The target is ComE operon protein 1, a bacterial protein.

Target sequence: MKRLKSIITFSFVLMLISSAGFTTETSSKVNINKATIQELTQLPGIGESTAKNIVAYREKVGGFKTIDELKNVKGIGEKKFERIKDLITTEDKPKEKQNP

Starting nanobody, numbered sequentially like the target: QVQLQESGGGLVQAGGSLRLSCAASERTSSLYTMGWFRQGPGKEREFAAAIALLIEIRYYADSVKGRFTISRDNDKNTVYLQMNSLKPDDTAVYYCAAPSPKRRQFSPGPEDYEYWGQGTQVTVSS

Computed backbone of the complex, before any changes:
């Protein structure tokens, strides 16, 4: 059973995302259907006002079906969406990537 | 009031490694973002790395990507900066920083950070 740890070592589902002067790393994505305003404001370029608009939109439409719907939110245009699209999801993902 | 204290600086040869630590005071340990900035000789203070503590996303300046790793230890209210493959250009005073608890938006700009440590010197010899 010695190989299990090596396989789980993750090599790193960490996504290196380069944008405007900095690179991001994450082992998981922010679920925009569940995230609090506080969590949303930790995304690049998302302030409290935009975070409130995200929550208002998801309540209005009954949840985001795709991350692209985020572009319908006031304060989120193409440039801002491109910056965060790889950091967000509409559904929680399993921690392990491999499905038999 | 958040108090931050860095440690782990020193002299290291090019290609070497150092690990910096930043301890936050217990009274204000519920920080949402902590970051590292650095100021080289004759240069302005520049962003190096930050961690968004609620969403566990890590941000790195392009100049340190792949070489520096930021991490945290919640039990000790400590954030670390592991610096590998160090170059003479990494020579700087390294500062730990945190924004006001009321301001949670991540920013690479030093002007958005309210709390600063005293700094720790890192010197990389060729």
């Amino acid at each position: 059973m010695k190989r299990l740890k090596s396989i789980i070592t993750f090599s790193f589902v960490l996504m290196l995302i380069s944008s405007a002067g900095f690179t991001t790393e994450t082992s998981s994505k922010v679920n925009i259907n569940k995230a609090t305003i506080q969590e949303l404001t930790q995304l690049p370029g998302i302030g409290e006002s935009t975070a409130k608009n995200i929550v208002a939109y998801r309540e209005k439409v009954g949840g985001f079906k795709t991350i692209d719907e985020l572009k319908n939110v006031k304060g989120i245009g193409e440039k801002k969406f491109e910056r965060i699209k790889d950091l967000i999801t509409t559904e929680d993902k399993p921690k392990e990537k491999q499905n038999p | 009031q958040v108090q931050l204290q860095e440690s782990g600086g020193g002299l290291v040869q090019a290609g070497g490694s150092l690990r910096l630590s930043c301890a936050a005071s217990e009274r204000t340990s519920s920080l949402y973002t902590m970051g590292w900035f650095r100021q080289g000789p004759g240069k302005e203070r520049e962003f190096a790395a930050a961690i968004a503590l609620l969403i566990e996303i890590r941000y790195y300046a392009d100049s340190v990507k792949g070489r520096f790793t930021i991490s945290r230890d919640n039990d000790k209210n400590t954030v670390y900066l592991q610096m590998n493959s160090l170059k003479p250009d990494d020579t700087a005073v390294y500062y730990c920083a945190a924004p006001s608890p009321k301001r949670r938006q991540f920013s690479p700009g030093p002007e958005d950070y309210e709390y600063w440590g005293q700094g720790t010197q890192v010197t990389v010899s060729s």

All structures here, and every gain, loss or tie, are computed rather than measured.

## Mutant 1: A52D and E56Q

In the binder's CDR2 loop, A52 rests against target Q42, while E56 grazes target E25 and T26. What happens with A52D and E56Q together?

Result: The pair is predicted to destabilize the complex, and no reliable pose emerges. A charged aspartate may fit poorly where a small methyl group meets Q42, though either replacement could be responsible.

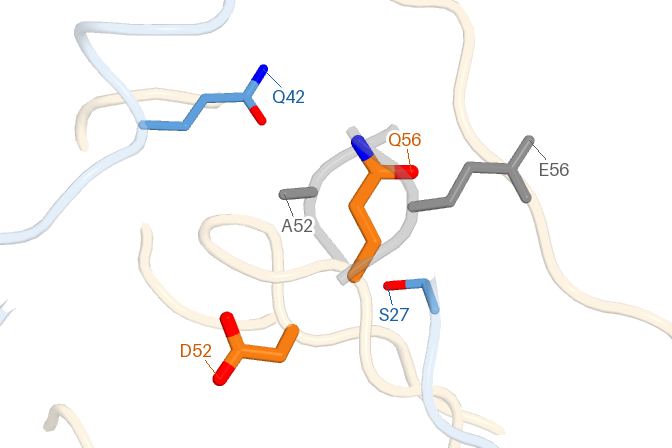
A52D and E56Q near target S27 and Q42, with old side chains in gray, new ones in orange and target residues in blue. Dashes in these pictures mark polar contacts in a single prediction; a bond that most other predictions lack is treated as absent in the text.

## Mutant 2: I55T and E56D

Binder I55 lies against target V30, E39 and Q42, with a backbone hydrogen bond to Q42. How does I55T fare alongside E56D, which shortens its loosely engaged neighbor?

Result: This mutant is expected to be a much stronger binder and becomes the parent sequence. T55 keeps the old contacts and adds a side-chain hydrogen bond to Q42. D56 hydrogen-bonds to target S27, and binder I57 now reaches target L43. Shorter polar side chains may let the loop settle closer, but the two replacements share the credit.

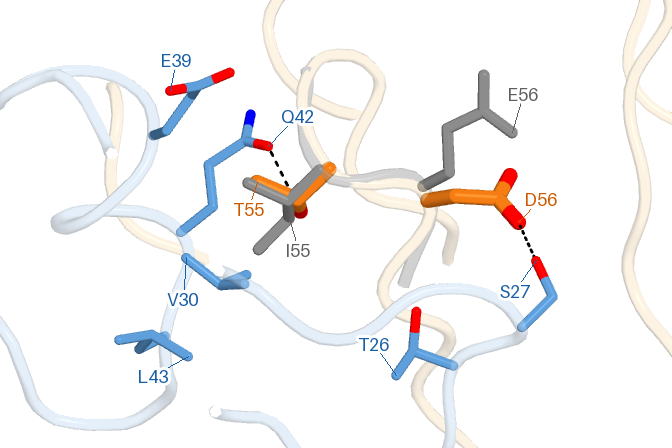
I55T and E56D with target T26, S27, V30, E39, Q42 and L43.

## Mutant 3: I57S and F106L

Binder I57 nestles among target T24, L43 and L87, and F106 in CDR3 leans on target F22. What do the smaller side chains of I57S and F106L do?

Result: The combination is predicted to be severely damaging, leaving no dependable pose. Serine probably cannot cover the hydrophobic leucines as isoleucine does, and losing the ring at 106 may add to the cost.

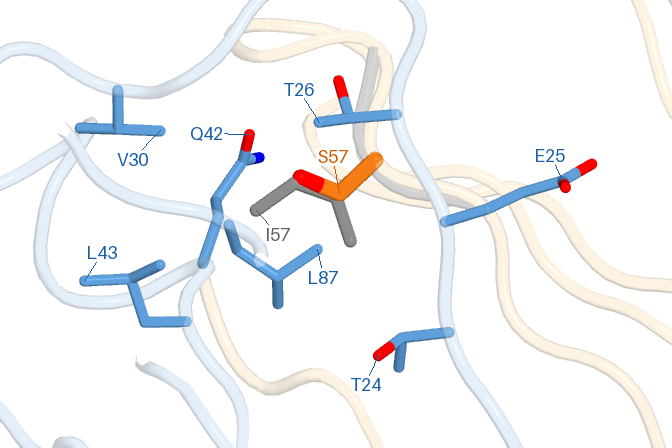
I57S laid onto the parent's pose, with target T24, V30, L43, L87 and nearby residues.

## Mutant 4: R58V and R104K

Binder R58 pairs backbone to backbone with target E25, while R104 in CDR3 only brushes target T41, Q42 and E48. Do R58V and R104K change the picture?

Result: Both together are predicted to be tolerated, with no clear gain, so the parent sequence stays. V58 preserves the backbone pairing and rests on E25, and K104 makes a backbone hydrogen bond to T41. Binder D56 loses its bond to target S27, and binder Y60 its packing on E25. These changes may offset one another.

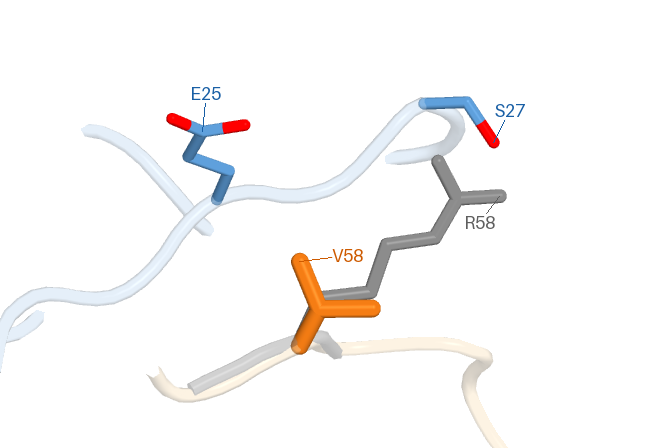
R58V beside target E25 and S27.

## Mutant 5: D56G and Y59K

Binder D56 hydrogen-bonds to target S27. Y59 lies across target F22, T24 and P44 and hydrogen-bonds to the backbone of Q42. What follows from D56G with Y59K?

Result: A far weaker binder is expected, and its placement is uncertain. Lysine lacks the flat ring that suits phenylalanine and proline surfaces, which is a plausible cause. Glycine could also loosen the loop.

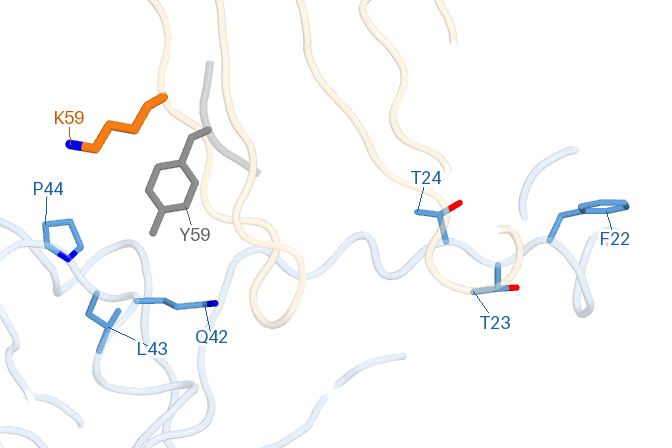
Y59K with target F22, T23, T24, Q42, L43 and P44.

## Mutant 6: T55V and I57S

Binder T55 touches target V30 and E39 and hydrogen-bonds to Q42, while I57 covers target T24, L43 and L87. How does the interface respond to T55V and I57S?

Result: These replacements are predicted to destabilize the complex greatly, and no trustworthy pose remains. Valine has threonine's shape without its hydroxyl, and serine removes hydrophobic bulk. I57S also appears in mutant 3, making it a suspect, although neither mutant isolates it.

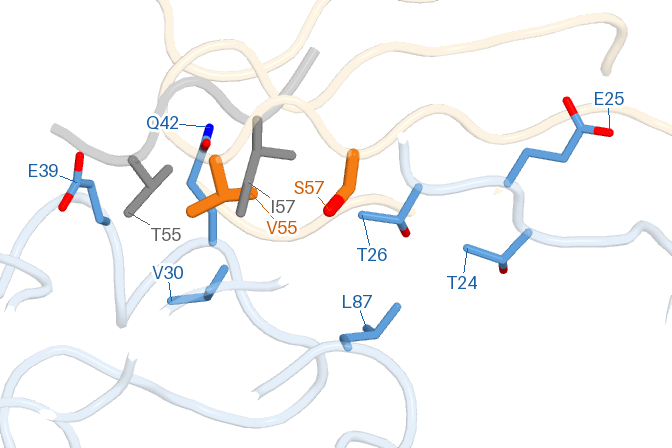
T55V and I57S with target T24, E25, T26, V30, E39, Q42 and L87.

## Mutant 7: L54I and F106Y

Binder L54 sits against target Q38, E39 and Q42, with a backbone hydrogen bond to Q42, and F106 contacts target F22. What comes of the conservative pair L54I and F106Y?

Result: The mutant is expected to be a weaker binder. I54 keeps its contacts except with E39, and Y106 leaves F22 and only skims target T41. Binder Y32 gains packing on Q42, apparently too little to compensate. Either the altered branching or the added hydroxyl could disturb the fit.

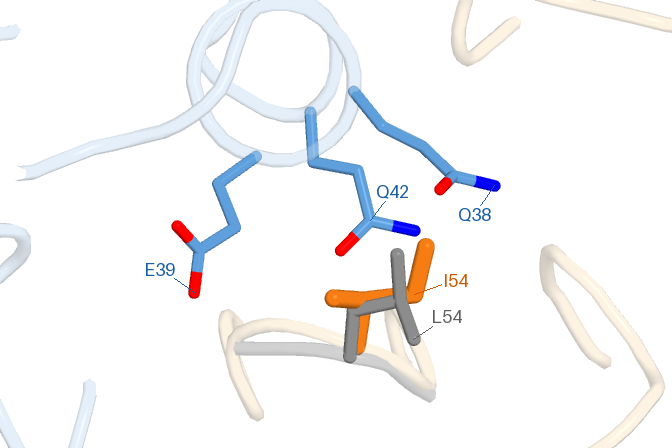
L54I near target Q38, E39 and Q42, with the parent laid onto the new pose.

## Mutant 8: E114D

Binder E114, in CDR3, has no lasting contact with the target. Does shortening it with E114D matter?

Result: The replacement is predicted to be advantageous and joins the parent sequence. D114 does not engage the target either, but binder Y32 in CDR1 now hydrogen-bonds to both the backbone and side chain of target T41 and packs against Q42. The effect seems indirect, perhaps through loop positioning, and the contacts do not show how it travels.

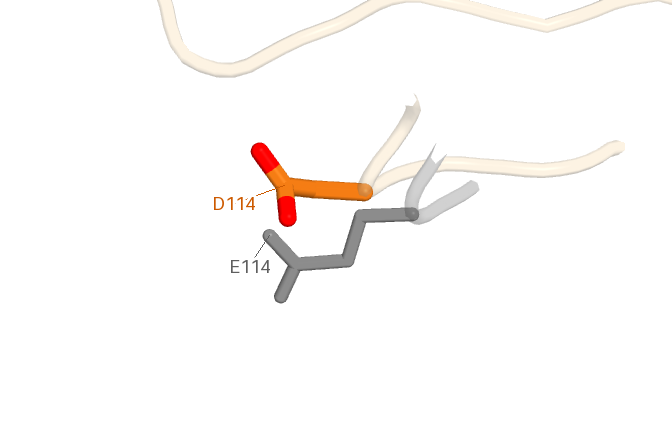
E114D, with no target residue close enough to draw.

## Mutant 9: T33G and G109A

Binder T33 in CDR1 just reaches target Q42, and G109 in CDR3 makes no steady contact. What is the effect of T33G with G109A?

Result: Together they are predicted to stabilize the complex, and both enter the parent sequence. Neither new residue holds the target, but CDR3 changes its contacts. Binder R104 pairs backbones with target E48, while binder F106 leaves F22 to pair backbones with T41 and rest on Q42. Binder L54 lets go of target E39. Glycine may make room and alanine may stiffen the loop, but their contributions cannot be separated.

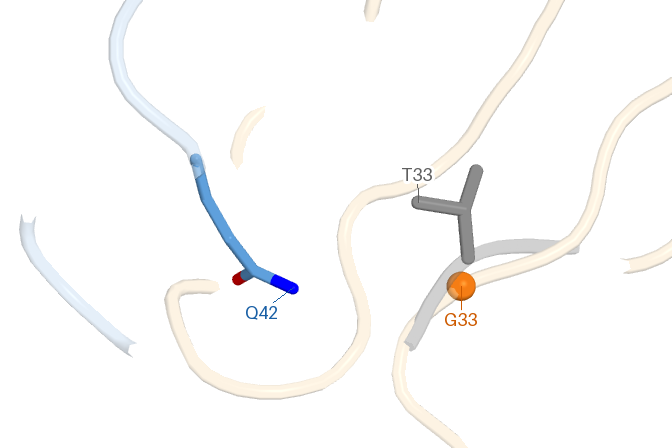
T33G beside target Q42.

## Mutant 10: D56N and R58G

Binder D56 now only grazes target E25, T26 and S27, while R58 retains its backbone pairing with E25. Where do D56N and R58G lead?

Result: The predicted damage is large. N56 hardly meets E25, and G58 loses the pairing. In CDR3, R104 releases target E48 and F106 loses its bond to target T41. Since valine keeps the pairing at 58, glycine's flexibility is a likelier problem than the missing arginine charge, though D56N may contribute.

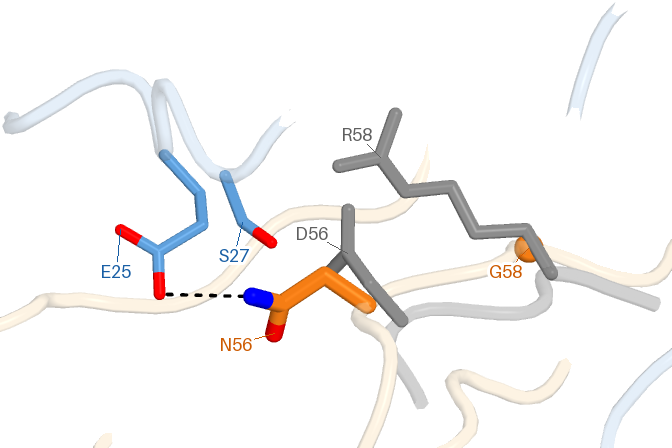
D56N and R58G near target E25 and S27, with the parent laid onto the new pose.

## Mutant 11: F106I

Binder F106 shares a backbone hydrogen bond with target T41 and lies on Q42. How does isoleucine do in its place, as F106I?

Result: This one replacement is predicted to destabilize the complex sharply. I106 has no steady contact, binder R104 loses its backbone bond to target E48, and binder Q105 comes off target G47. Phenylalanine's particular shape seems to seat this stretch of CDR3, consistent with the losses in the paired mutants carrying leucine or tyrosine.

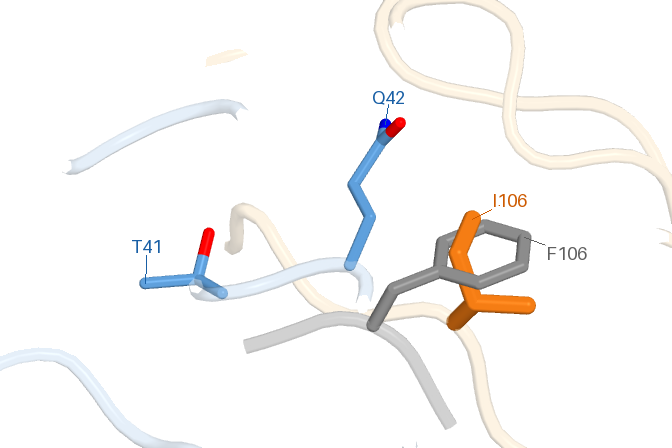
F106I with target T41 and Q42.

## Mutant 12: Y32H

Binder Y32 hydrogen-bonds to target T41, packs on Q42 and also bonds to Q42 through its backbone. What does the smaller ring of Y32H bring?

Result: The mutant is expected to be a much weaker binder. H32 retains only the backbone bond, and binder F106 slips off Q42 as well. Histidine is probably too short to reach T41 as the tyrosine hydroxyl does.

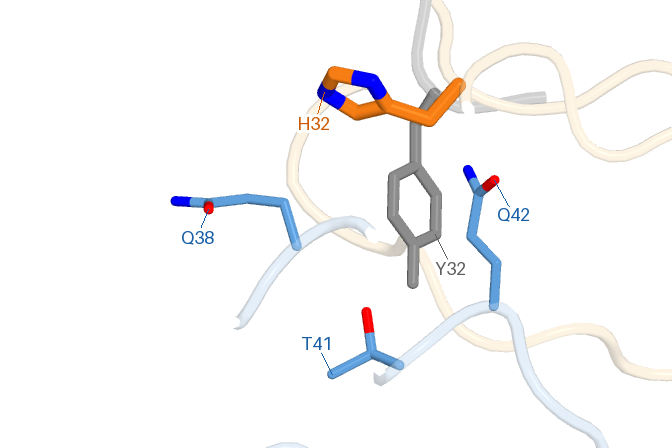
Y32H with target Q38, T41 and Q42.

## Mutant 13: R104S

Binder R104 lies against target E48, and their backbones are hydrogen-bonded. What happens when R104S removes the long, positive side chain?

Result: Serine is predicted to be tolerated, with no clear advantage, and the parent sequence keeps arginine. S104 loses the packing but holds the backbone bond. That suggests the main chain does the useful work here, despite the opposite charges of arginine and glutamate.

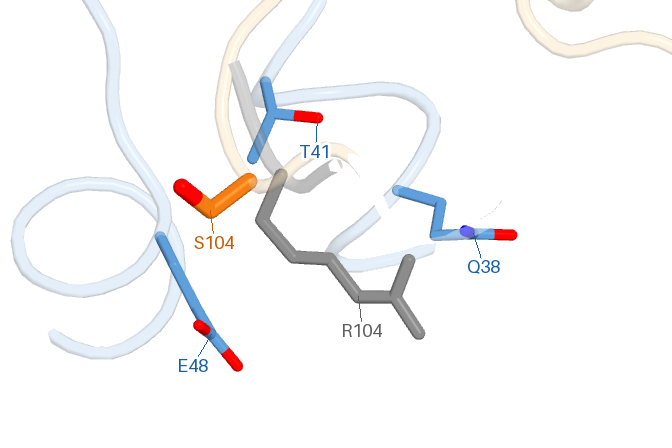
R104S near target Q38, T41 and E48.

## Mutant 14: L54T and Y59V

Binder L54 contacts target Q38 and Q42, while Y59 spans target F22, T24 and P44 and bonds to the Q42 backbone. How do L54T and Y59V, both short and branched, compare?

Result: The pair is predicted to be highly damaging, with no convincing pose. Both replacements shrink the available packing surface, and valine cannot supply tyrosine's hydrogen bond. Either could explain the loss.

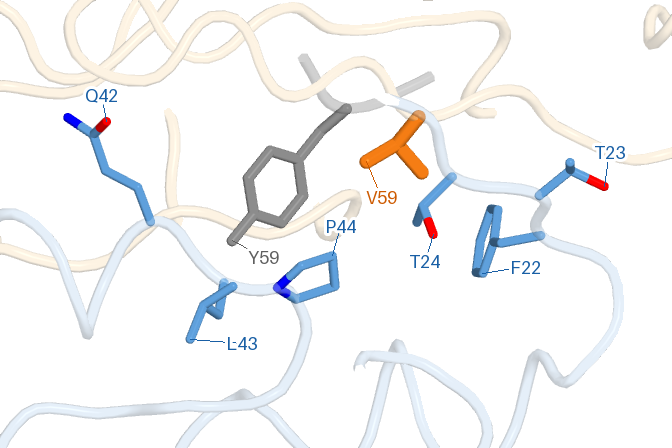
Y59V with target F22, T23, T24, Q42, L43 and P44.

## Mutant 15: R58K

Binder R58 holds target E25 through the backbone. What difference does R58K make on its own?

Result: The predicted stability of the complex is essentially unchanged, so the parent sequence stands. K58 keeps the same pairing, as valine does in mutant 4. Backbone geometry appears to matter more here than side-chain identity.

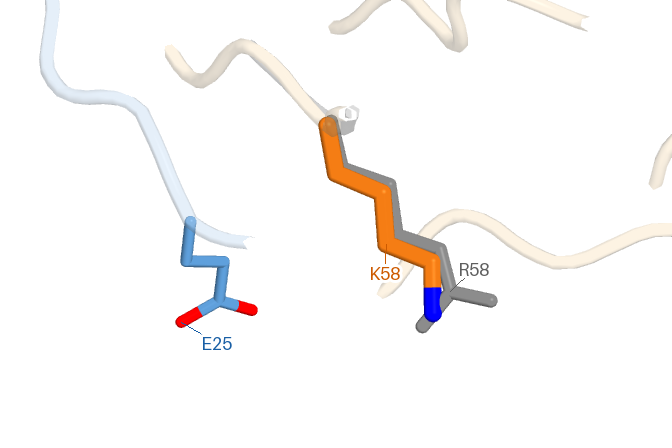
R58K beside target E25.

## Mutant 16: L54R and Y59K

Binder L54 rests on target Q38 and Q42, and Y59 covers target F22, T24 and P44. What if L54R and Y59K place positive charges at both sites?

Result: Predicted binding is far weaker, and the pose is unresolved. Long, charged side chains probably pack poorly on these surfaces. Every mutant altering Y59 fares badly, but each carries a second replacement.

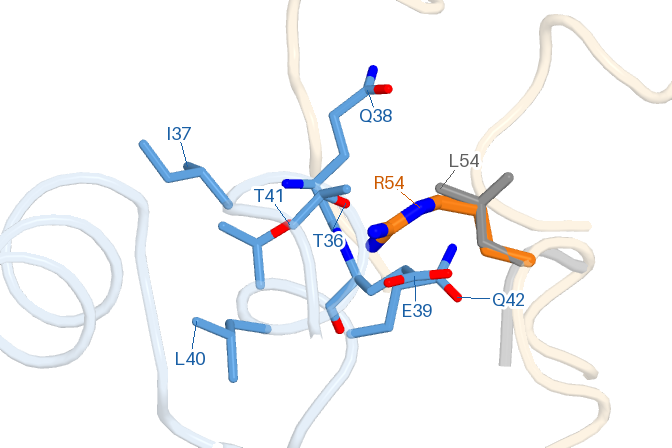
L54R laid onto the parent's pose, with target residues T36 through Q42.

## The final design and what the target wants

The best design is mutant 9, which carries T33G, I55T, E56D, G109A and E114D. It is expected to be a much stronger binder than the starting nanobody, and its interface is modelled with confidence.

Final sequence: QVQLQESGGGLVQAGGSLRLSCAASERTSSLYGMGWFRQGPGKEREFAAAIALLTDIRYYADSVKGRFTISRDNDKNTVYLQMNSLKPDDTAVYYCAAPSPKRRQFSPAPEDYDYWGQGTQVTVSS

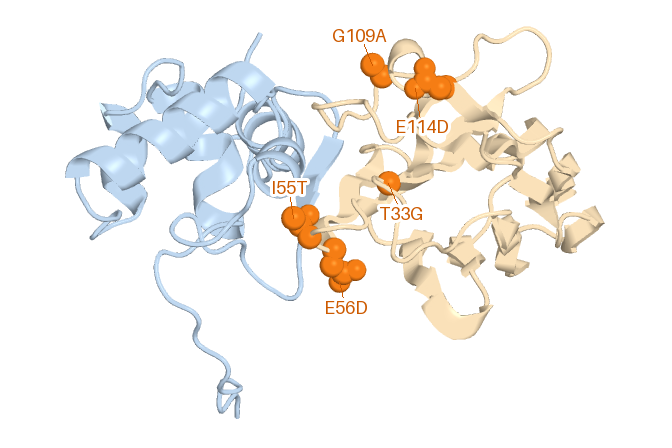
The final complex, with the target in pale blue, the binder in pale orange and the side chains that differ from the start as orange spheres.

The predictions favor a binder that surrounds target Q42 and neighboring T41. The clearest requirements are tyrosine at binder position 32, for reach and hydrogen bonding, and phenylalanine at 106. Paired replacements also point to small A52, leucine at 54, and short polar residues at 55 and 56. They likewise support hydrophobic I57 against target L43 and L87, and aromatic Y59 over target F22 and P44.

Backbone pairing ties binder positions 58, 60 and 104 to target E25, T23 and E48, and there is some freedom of side chain at 58 and 104. Positions with no steady contact count too, with the models favoring D114 and the combination of G33 and A109.

The predictions argue against histidine at 32 and isoleucine at 106. With less certainty, they also discourage charges at 52, 54 or 59, smaller side chains at 54, 57 or 59, and glycine at 56 or 58.